Side-chain replacements in a minibinder against a PPOX class F420-dependent oxidoreductase

The target was a PPOX class F420-dependent oxidoreductase from a Chloroflexota bacterium.

Target sequence: MAVRIGEQLQAFAAEKIPAILGTVRRDGSAQMNPVWFEYDDGYFWINGGPQRGWLRHIRRDPKQRVTLLLIDPKSMWRWAQIQGRVVDVTEEGAWEHIDRLSRRYLGQEYMRRPGDKRLKVKIEPLRVTGGDNRVPWD

Starting binder sequence: MSAAEAQYEAAKARYEAQGINTSEGVMLQVDEDADGNPIFEFIPLDGPLSEAQREHIAEQARADVQALMERGVSEADAMFHASDTFGDFYEED

Predicted complex (target, then binder):
Amino acid sequence: MAVRIGEQLQAFAAEKIPAILGTVRRDGSAQMNPVWFEYDDGYFWINGGPQRGWLRHIRRDPKQRVTLLLIDPKSMWRWAQIQGRVVDVTEEGAWEHIDRLSRRYLGQEYMRRPGDKRLKVKIEPLRVTGGDNRVPWD
Amino acid sequence: MSAAEAQYEAAKARYEAQGINTSEGVMLQVDEDADGNPIFEFIPLDGPLSEAQREHIAEQARADVQALMERGVSEADAMFHASDTFGDFYEED
């Protein structure tokens, strides 16, 4: 069941915060990757090329829980761990989406290369842990 | 059509003539020829890159960092972009 994201976590997610995506390999071990993300309309959104290992993990086991760790690079006391479920993976709108993420993180459009493909990934939040200086998000 | 787009379409056609369904992977630039034209290879979605392919992608990521910094992007942000480009691409499942 989806969890509600409170105003304080929404504000944190709206800052230019680095994120780390965790997915599960075939052997059960975790893989961790830095990713760009955004929060919008109750979902966390990320973007990747279909050749990425973390997208391979999601295709192999679409029901796995993924983890998105948001952490303030200036304070180890300010972080959110979001456990979620991927509810959509689509090419539709994926280039507009990566351009939006690129503007957020780089201040410019995404640097496309010939042959690139992009997938927009929609993550339904299921559980949130962490907080701001030991005060839980809510 | 740009020269890069023409090279992409030519490479795609060669793989398809060999019976490869290119929709089941990506056509990725992994090298340049002597004239600076891109060389594309088909990479299946479930296969790892070779060491040589990983090196060329890493060189591209480093070049992206330089290009972004020349356009005013901070080193930290440009390196984060490079991490997204290089990432887990070569990881085994």
């Amino acid at each position: 069941m989806a969890v509600r994201i409170g105003e304080q976590l929404q504000a944190f997610a709206a800052e230019k915060i680095p994120a780390i995506l965790g997915t599960v390999r075939r052997d059960g071990s975790a893989q961790m990757n830095p990713v760009w993300f955004e929060y919008d309309d109750g979902y966390f959104w990320i973007n990747g090329g279909p050749q990425r290992g973390w997208l391979r993990h999601i295709r192999r086991d679409p029901k796995q829980r993924v983890t998105l760790l948001l952490i303030d690079p200036k304070s180890m006391w300010r972080w959110a761990q979001i456990q979620g479920r991927v509810v959509d993976v689509t090419e539709e709108g994926a280039w507009e989406h990566i351009d939006r993420l690129s503007r957020r993180y780089l201040g410019q459009e995404y640097m496309r290369r010939p042959g690139d493909k992009r997938l927009k990934v929609k993550i339904e939040p299921l559980r949130v842990t962490g907080g701001d200086n030991r005060v839980p998000w809510d | 059509m740009s020269a890069a787009e023409a090279q992409y379409e030519a490479a795609k056609a060669r793989y398809e003539a060999q019976g490869i369904n290119t929709s089941e992977g990506v056509m990725l630039q992994v090298d340049e020829d002597a004239d600076g034209n891109p060389i594309f290879e088909f990479i299946p979605l479930d296969g790892p890159l070779s060491e040589a392919q990983r090196e060329h992608i890493a060189e591209q990521a480093r070049a992206d960092v330089q290009a972004l910094m020349e356009r005013g992007v901070s080193e930290a942000d440009a390196m984060f972009h490079a991490s997204d480009t290089f990432g887990d691409f070569y990881e085994e499942d």

All structures and effects on binding described here were computed predictions, and none was measured.

When T85D and D93F were introduced into the starting binder, the initial template, predicted binding stayed about the same. D85 formed a salt bridge with target R52, which threonine had only grazed. F93 gave up the aspartate's salt bridges to target R26 and R60 and merely brushed R56 and H57. The gain and loss may have offset each other, and the template was unchanged.

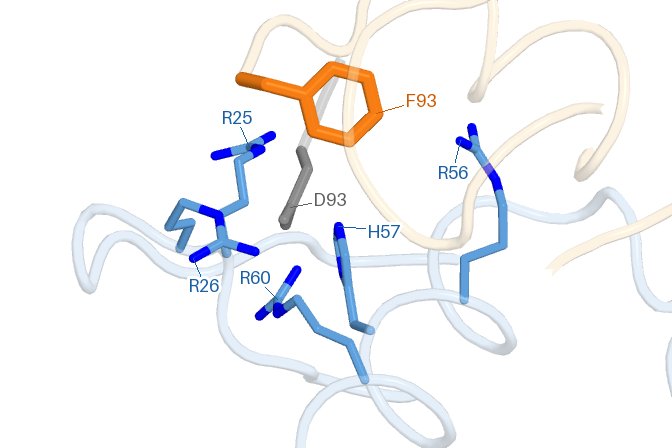
D93F is shown with the old side chain in gray, the new one in orange and target R25, R26, R56, H57 and R60 in blue. Only one of the repeated predictions is pictured each time, with dashes for its possible hydrogen bonds; the text goes by what most predictions agree on, which may be fewer bonds.

As for L28Y, the candidate was predicted to bind about as well as the template. Neither side chain at this first-strand position made lasting contact with the target, which probably explained the indifference. The replacement was not kept.

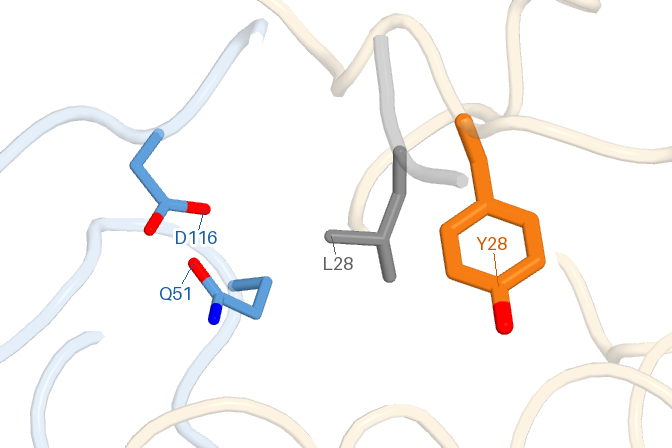
L28Y is shown with target Q51 and D116.

With A4G, the candidate ranked alongside the template in predicted binding. Removing the methyl group in the first helix loosened the contact with target P114, but binder Y8 came to rest on that proline, perhaps compensating. The template retained alanine.

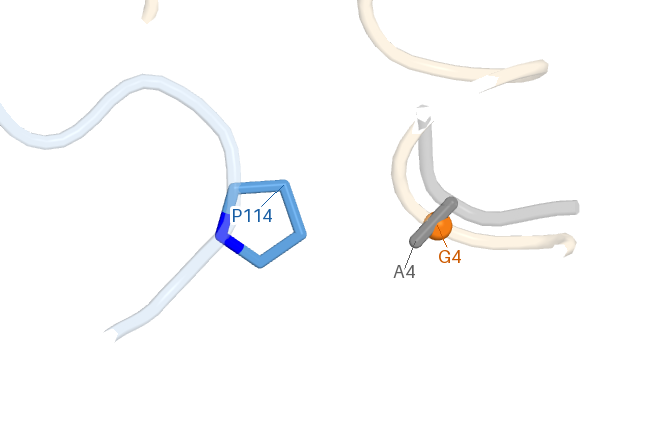
A4G is shown beside target P114.

For the F80L variant, the computed strength of binding grew. In the third helix, F80 had sat against a largely hydrophobic patch of target P18, P34, V35, W36 and Y105. Leucine kept all of these except V35, while binder D84 lost a salt bridge to target R118, settled against V35 and W36, and hydrogen-bonded to the W36 backbone. The smaller side chain may have let the helix seat more closely. This candidate became the template.

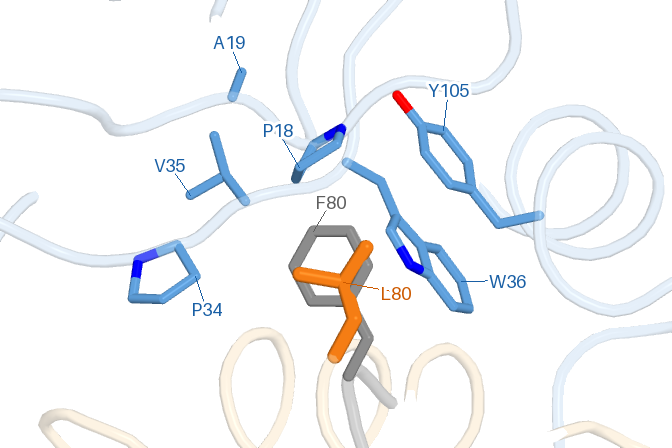
F80L is shown among target P18, A19, P34, V35, W36 and Y105.

When L45Y and D46N were introduced into a binder loop, predicted binding weakened. Y45 extended the leucine's contact with target P50 to Q51 and R56, and N46 hydrogen-bonded to R56, against which aspartate had simply rested. However, binder G25 lost its backbone hydrogen bond to target K117, and binder Y90 left target Q51. These losses may have outweighed the local gains, and the pair was dropped.

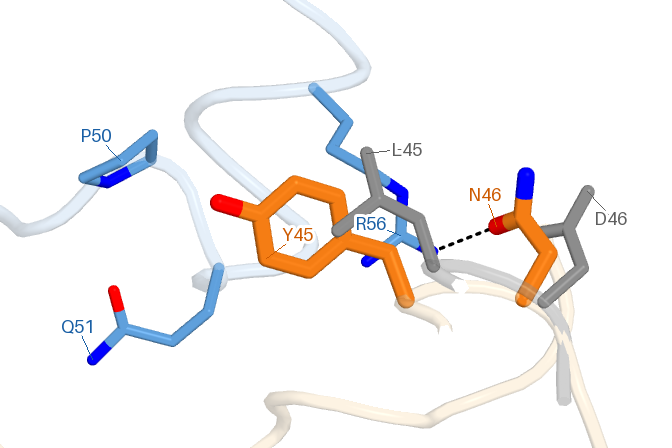
L45Y and D46N are shown with target P50, Q51 and R56, the old binder laid onto the new pose.

As for A4L with D77E, the binder ended up with far worse predicted binding. L4 touched target P114 as alanine had. In the third helix, E77 lost the aspartate's salt bridge to target K16 and lay against L106 instead, while binder L80, S83 and D84 lost contact with target Y105, P34 and V35, respectively. The longer acid may have unsettled this helix despite its unchanged charge, although neither replacement was tested alone. Both were discarded.

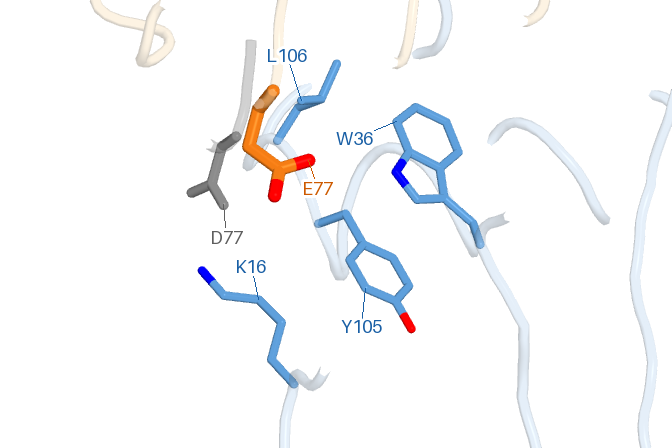
D77E is shown with target K16, W36, Y105 and L106.

With E91D and D93F, the candidate ranked below the template in predicted binding and was set aside. In the binder's tail, E91 had formed a salt bridge with target R25, while D93 had paired with target R60 and hydrogen-bonded to H57 and the R26 backbone. Neither new residue held a stable contact. Shortening one acid and removing the other probably released the tail from this basic surface.

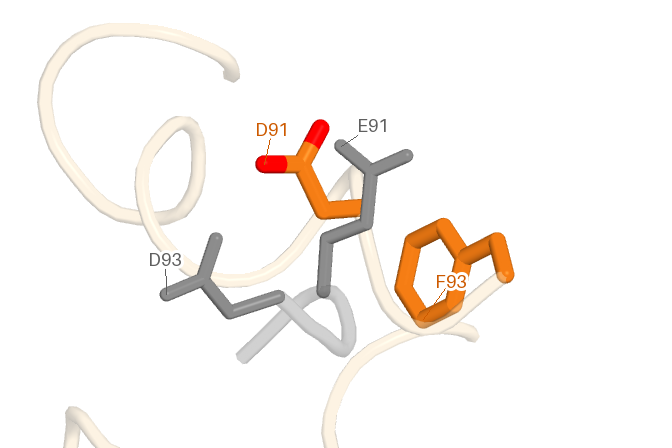
E91D and D93F are shown with the old binder laid onto the new pose and no target residue near enough to draw.

For the variant carrying D84N and F86Y, modelled binding strengthened. N84 preserved the aspartate's contacts with target V35, W36 and R52, and a neutral amide may have suited that partly hydrophobic site better. Y86 hydrogen-bonded to target R113, where phenylalanine had offered only packing. Nearby, binder L80 reached target V35, and binder S83 and D88 gained hydrogen bonds to the target's P34 backbone and N33, respectively. The credit could not be divided, and both replacements entered the template.

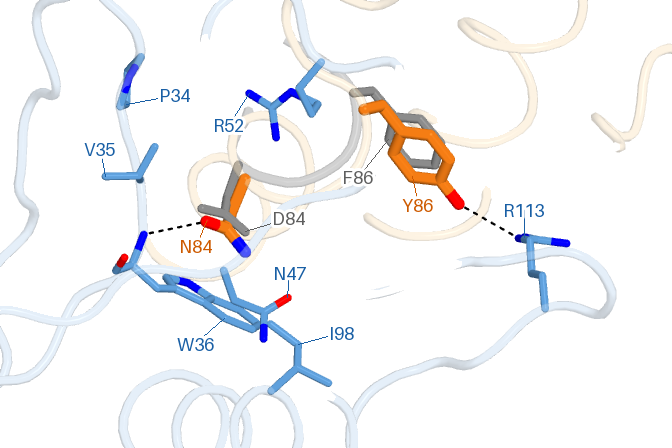
D84N and F86Y are shown with target P34, V35, W36, N47, R52, I98 and R113.

When E5Q and T22E were introduced, predicted binding improved. Binder position 5 only skimmed target P114 before and after, whereas the loop residue E22 made a backbone hydrogen bond to target K117, which threonine had scarcely reached. Target R113 lost its salt bridge with binder D64 and its hydrogen bond with binder Y86. An acid near the lysine may have helped, but the contacts did not clearly explain the gain. Both replacements were carried forward.

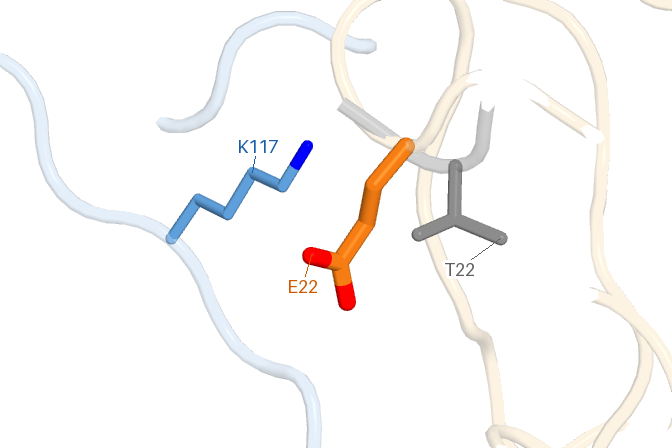
T22E is shown beside target K117.

As for V26Q, the candidate was predicted to bind worse and was not kept. Valine in the first strand had rested against target P50 and Q51, and glutamine exchanged that packing for a hydrogen bond to the target's G115 backbone. Binder D88 also lost its hydrogen bond to target Q31. A compact nonpolar side chain apparently suited the proline surface better than a long polar one.

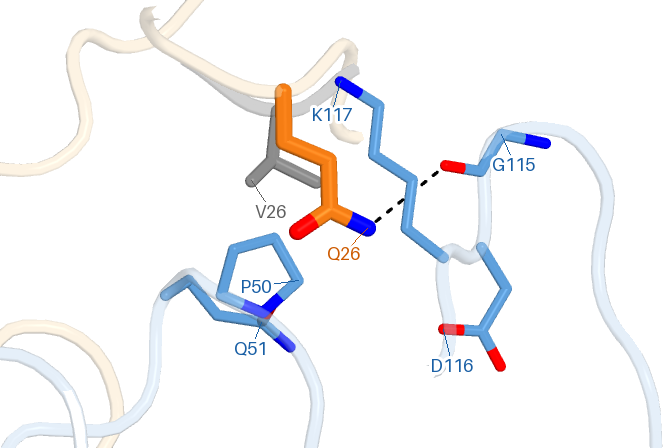
V26Q is shown with target P50, Q51, G115, D116 and K117.

With D46N alone, the candidate fell below the template in predicted binding. Both side chains made only marginal contact with target R56, so the contacts did not explain the result. Loss of a longer-range attraction to that arginine was one possibility, consistent with the earlier pair containing D46N. Aspartate was retained.

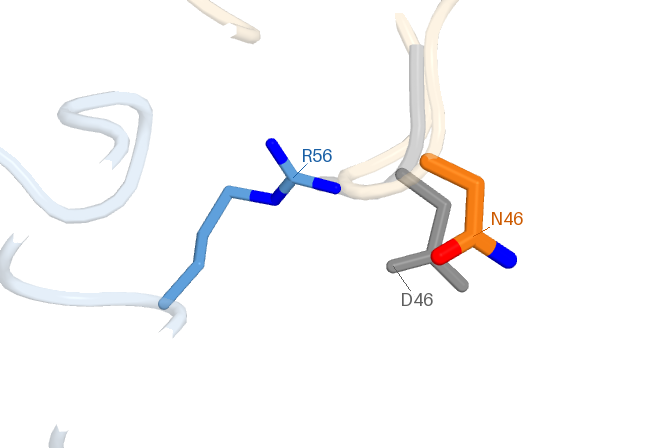
D46N is shown beside target R56.

For the variant combining V26Q and Q60L, the expected strength of binding shrank. Q26 touched target Q51 and K117 and bonded to the G115 backbone, but again lost P50. In the second helix, L60 leaned on target R113, which the template's glutamine had hardly met, and binder D64 and Y86 recovered their polar contacts with that arginine. These additions did not rescue V26Q, and the template stood.

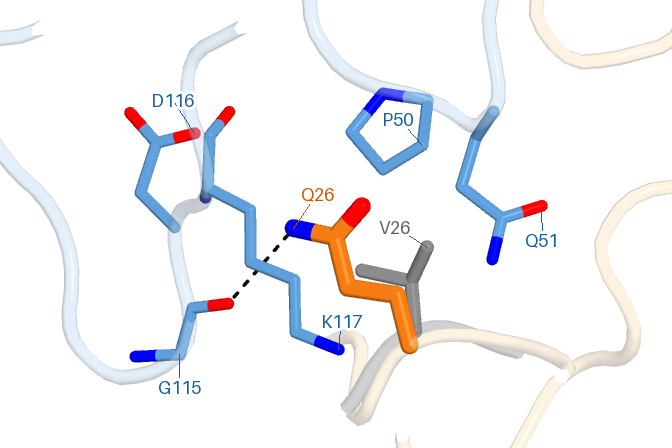
V26Q is shown amid target P50, Q51, G115, D116 and K117.

When L45Y and Q60L were introduced together, modelled binding weakened. Y45 kept the leucine's contact with target P50 and added R59 and a backbone hydrogen bond to R56, while L60 again lay against target R113. The added contacts offered no clear reason for the decline, and neither replacement was isolated. Both were dropped.

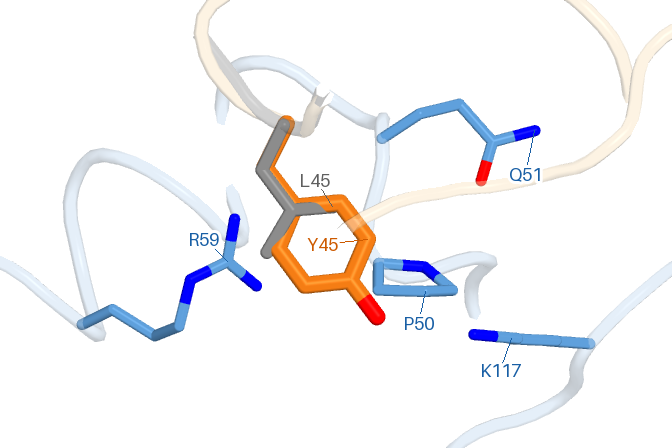
L45Y is shown with target P50, Q51, R59 and K117.

As for V26Q with F89L, the binder ended up with poorer predicted binding. Q26 hydrogen-bonded to target Q51 and the G115 backbone but once more lacked the valine's contact with P50. L89 touched target Q51 and R52, as phenylalanine had. The result agreed with V26Q alone and left the share of F89L unresolved. Neither was adopted.

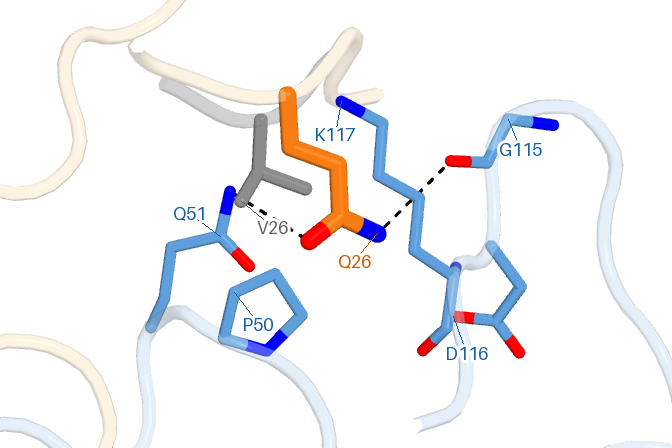
V26Q is shown near target P50, Q51, G115, D116 and K117.

With H81Y, the candidate ranked level with the template in computed binding. Tyrosine kept the histidine's contacts with target W36, L106 and M111 and added Y110, while binder Y86 lost its packing against target R113. This third-helix site seemed to accept a larger ring without benefiting from it, and histidine stayed.

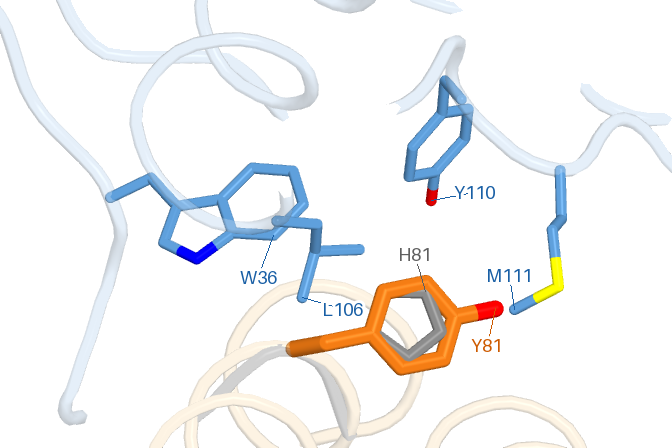
H81Y is shown with target W36, L106, Y110 and M111.

For the variant with S83G and F89L, predicted binding strength fell. Glycine kept a backbone hydrogen bond to target R52 but lost the serine's packing and hydrogen bond at target P34, and binder L80 slipped off target V35. Glycine may also have destabilized the third helix. L89 retained its partners, but that did not clear it of a role. The pair was rejected.

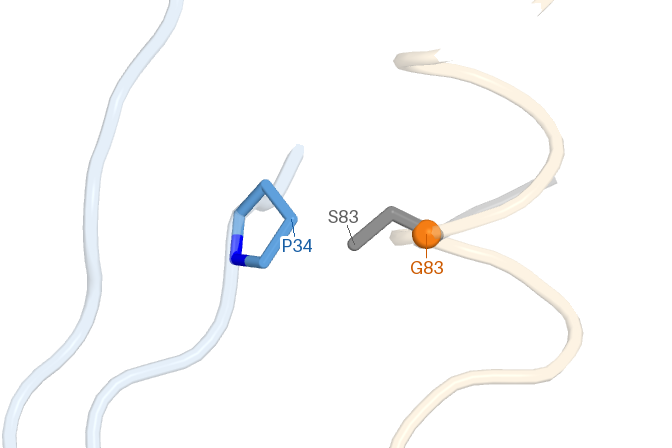
S83G is shown beside target P34.

When F89L was introduced alone, predicted binding weakened, and the template was retained. Leucine still touched target Q51 and R52, so the loss probably reflected the quality of packing, since a flat ring can cover amide and guanidinium groups more broadly than a branched chain. F89L could therefore have contributed to both earlier declines involving it, leaving the cost of S83G uncertain.

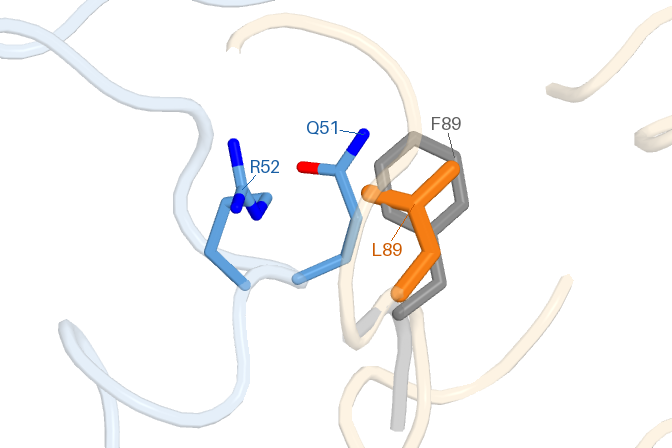
F89L is shown with target Q51 and R52.

The best design overall carried E5Q, T22E, F80L, D84N and F86Y. It ranked far above the starting binder in predicted binding, and its interface was modelled with confidence.

Final binder sequence: MSAAQAQYEAAKARYEAQGINESEGVMLQVDEDADGNPIFEFIPLDGPLSEAQREHIAEQARADVQALMERGVSEADAMLHASNTYGDFYEED

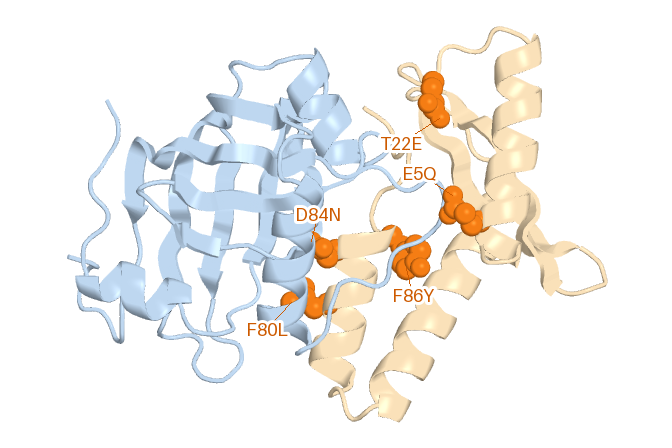
The final complex is shown with the target in pale blue, the binder in pale orange and the side chains that differ from the start as orange spheres.

Overall, the predictions favored an interface carried by the binder's third helix and the tail after it. Against the target patch around P34, V35 and W36, they preferred leucine to phenylalanine at binder position 80 and accepted histidine or tyrosine at 81. Small neutral polar residues at 83 and 84 bonded to the target backbone, and aspartate at 77 reached target K16. N84 with Y86, and Q5 with E22, were favored as pairs. In the tail, the best model had an aromatic ring at 89 against target Q51 and R52, aspartate at 88 bonding to target Q31, N33 and R52, and acids at 91 and 93 along the arginine-rich surface.

Elsewhere in the binder, the predictions favored keeping aliphatic V26 and L45 against target P50, and an acid at 46. They disfavored V26Q, D46N and F89L individually, while A4L, L45Y, Q60L, D77E, S83G and the E91D and D93F pair were tested only in combinations that lowered predicted binding, apart from the neutral pairing of D93F with T85D. Extra contacts from longer or larger side chains generally brought no predicted benefit when they displaced existing packing or charge pairs.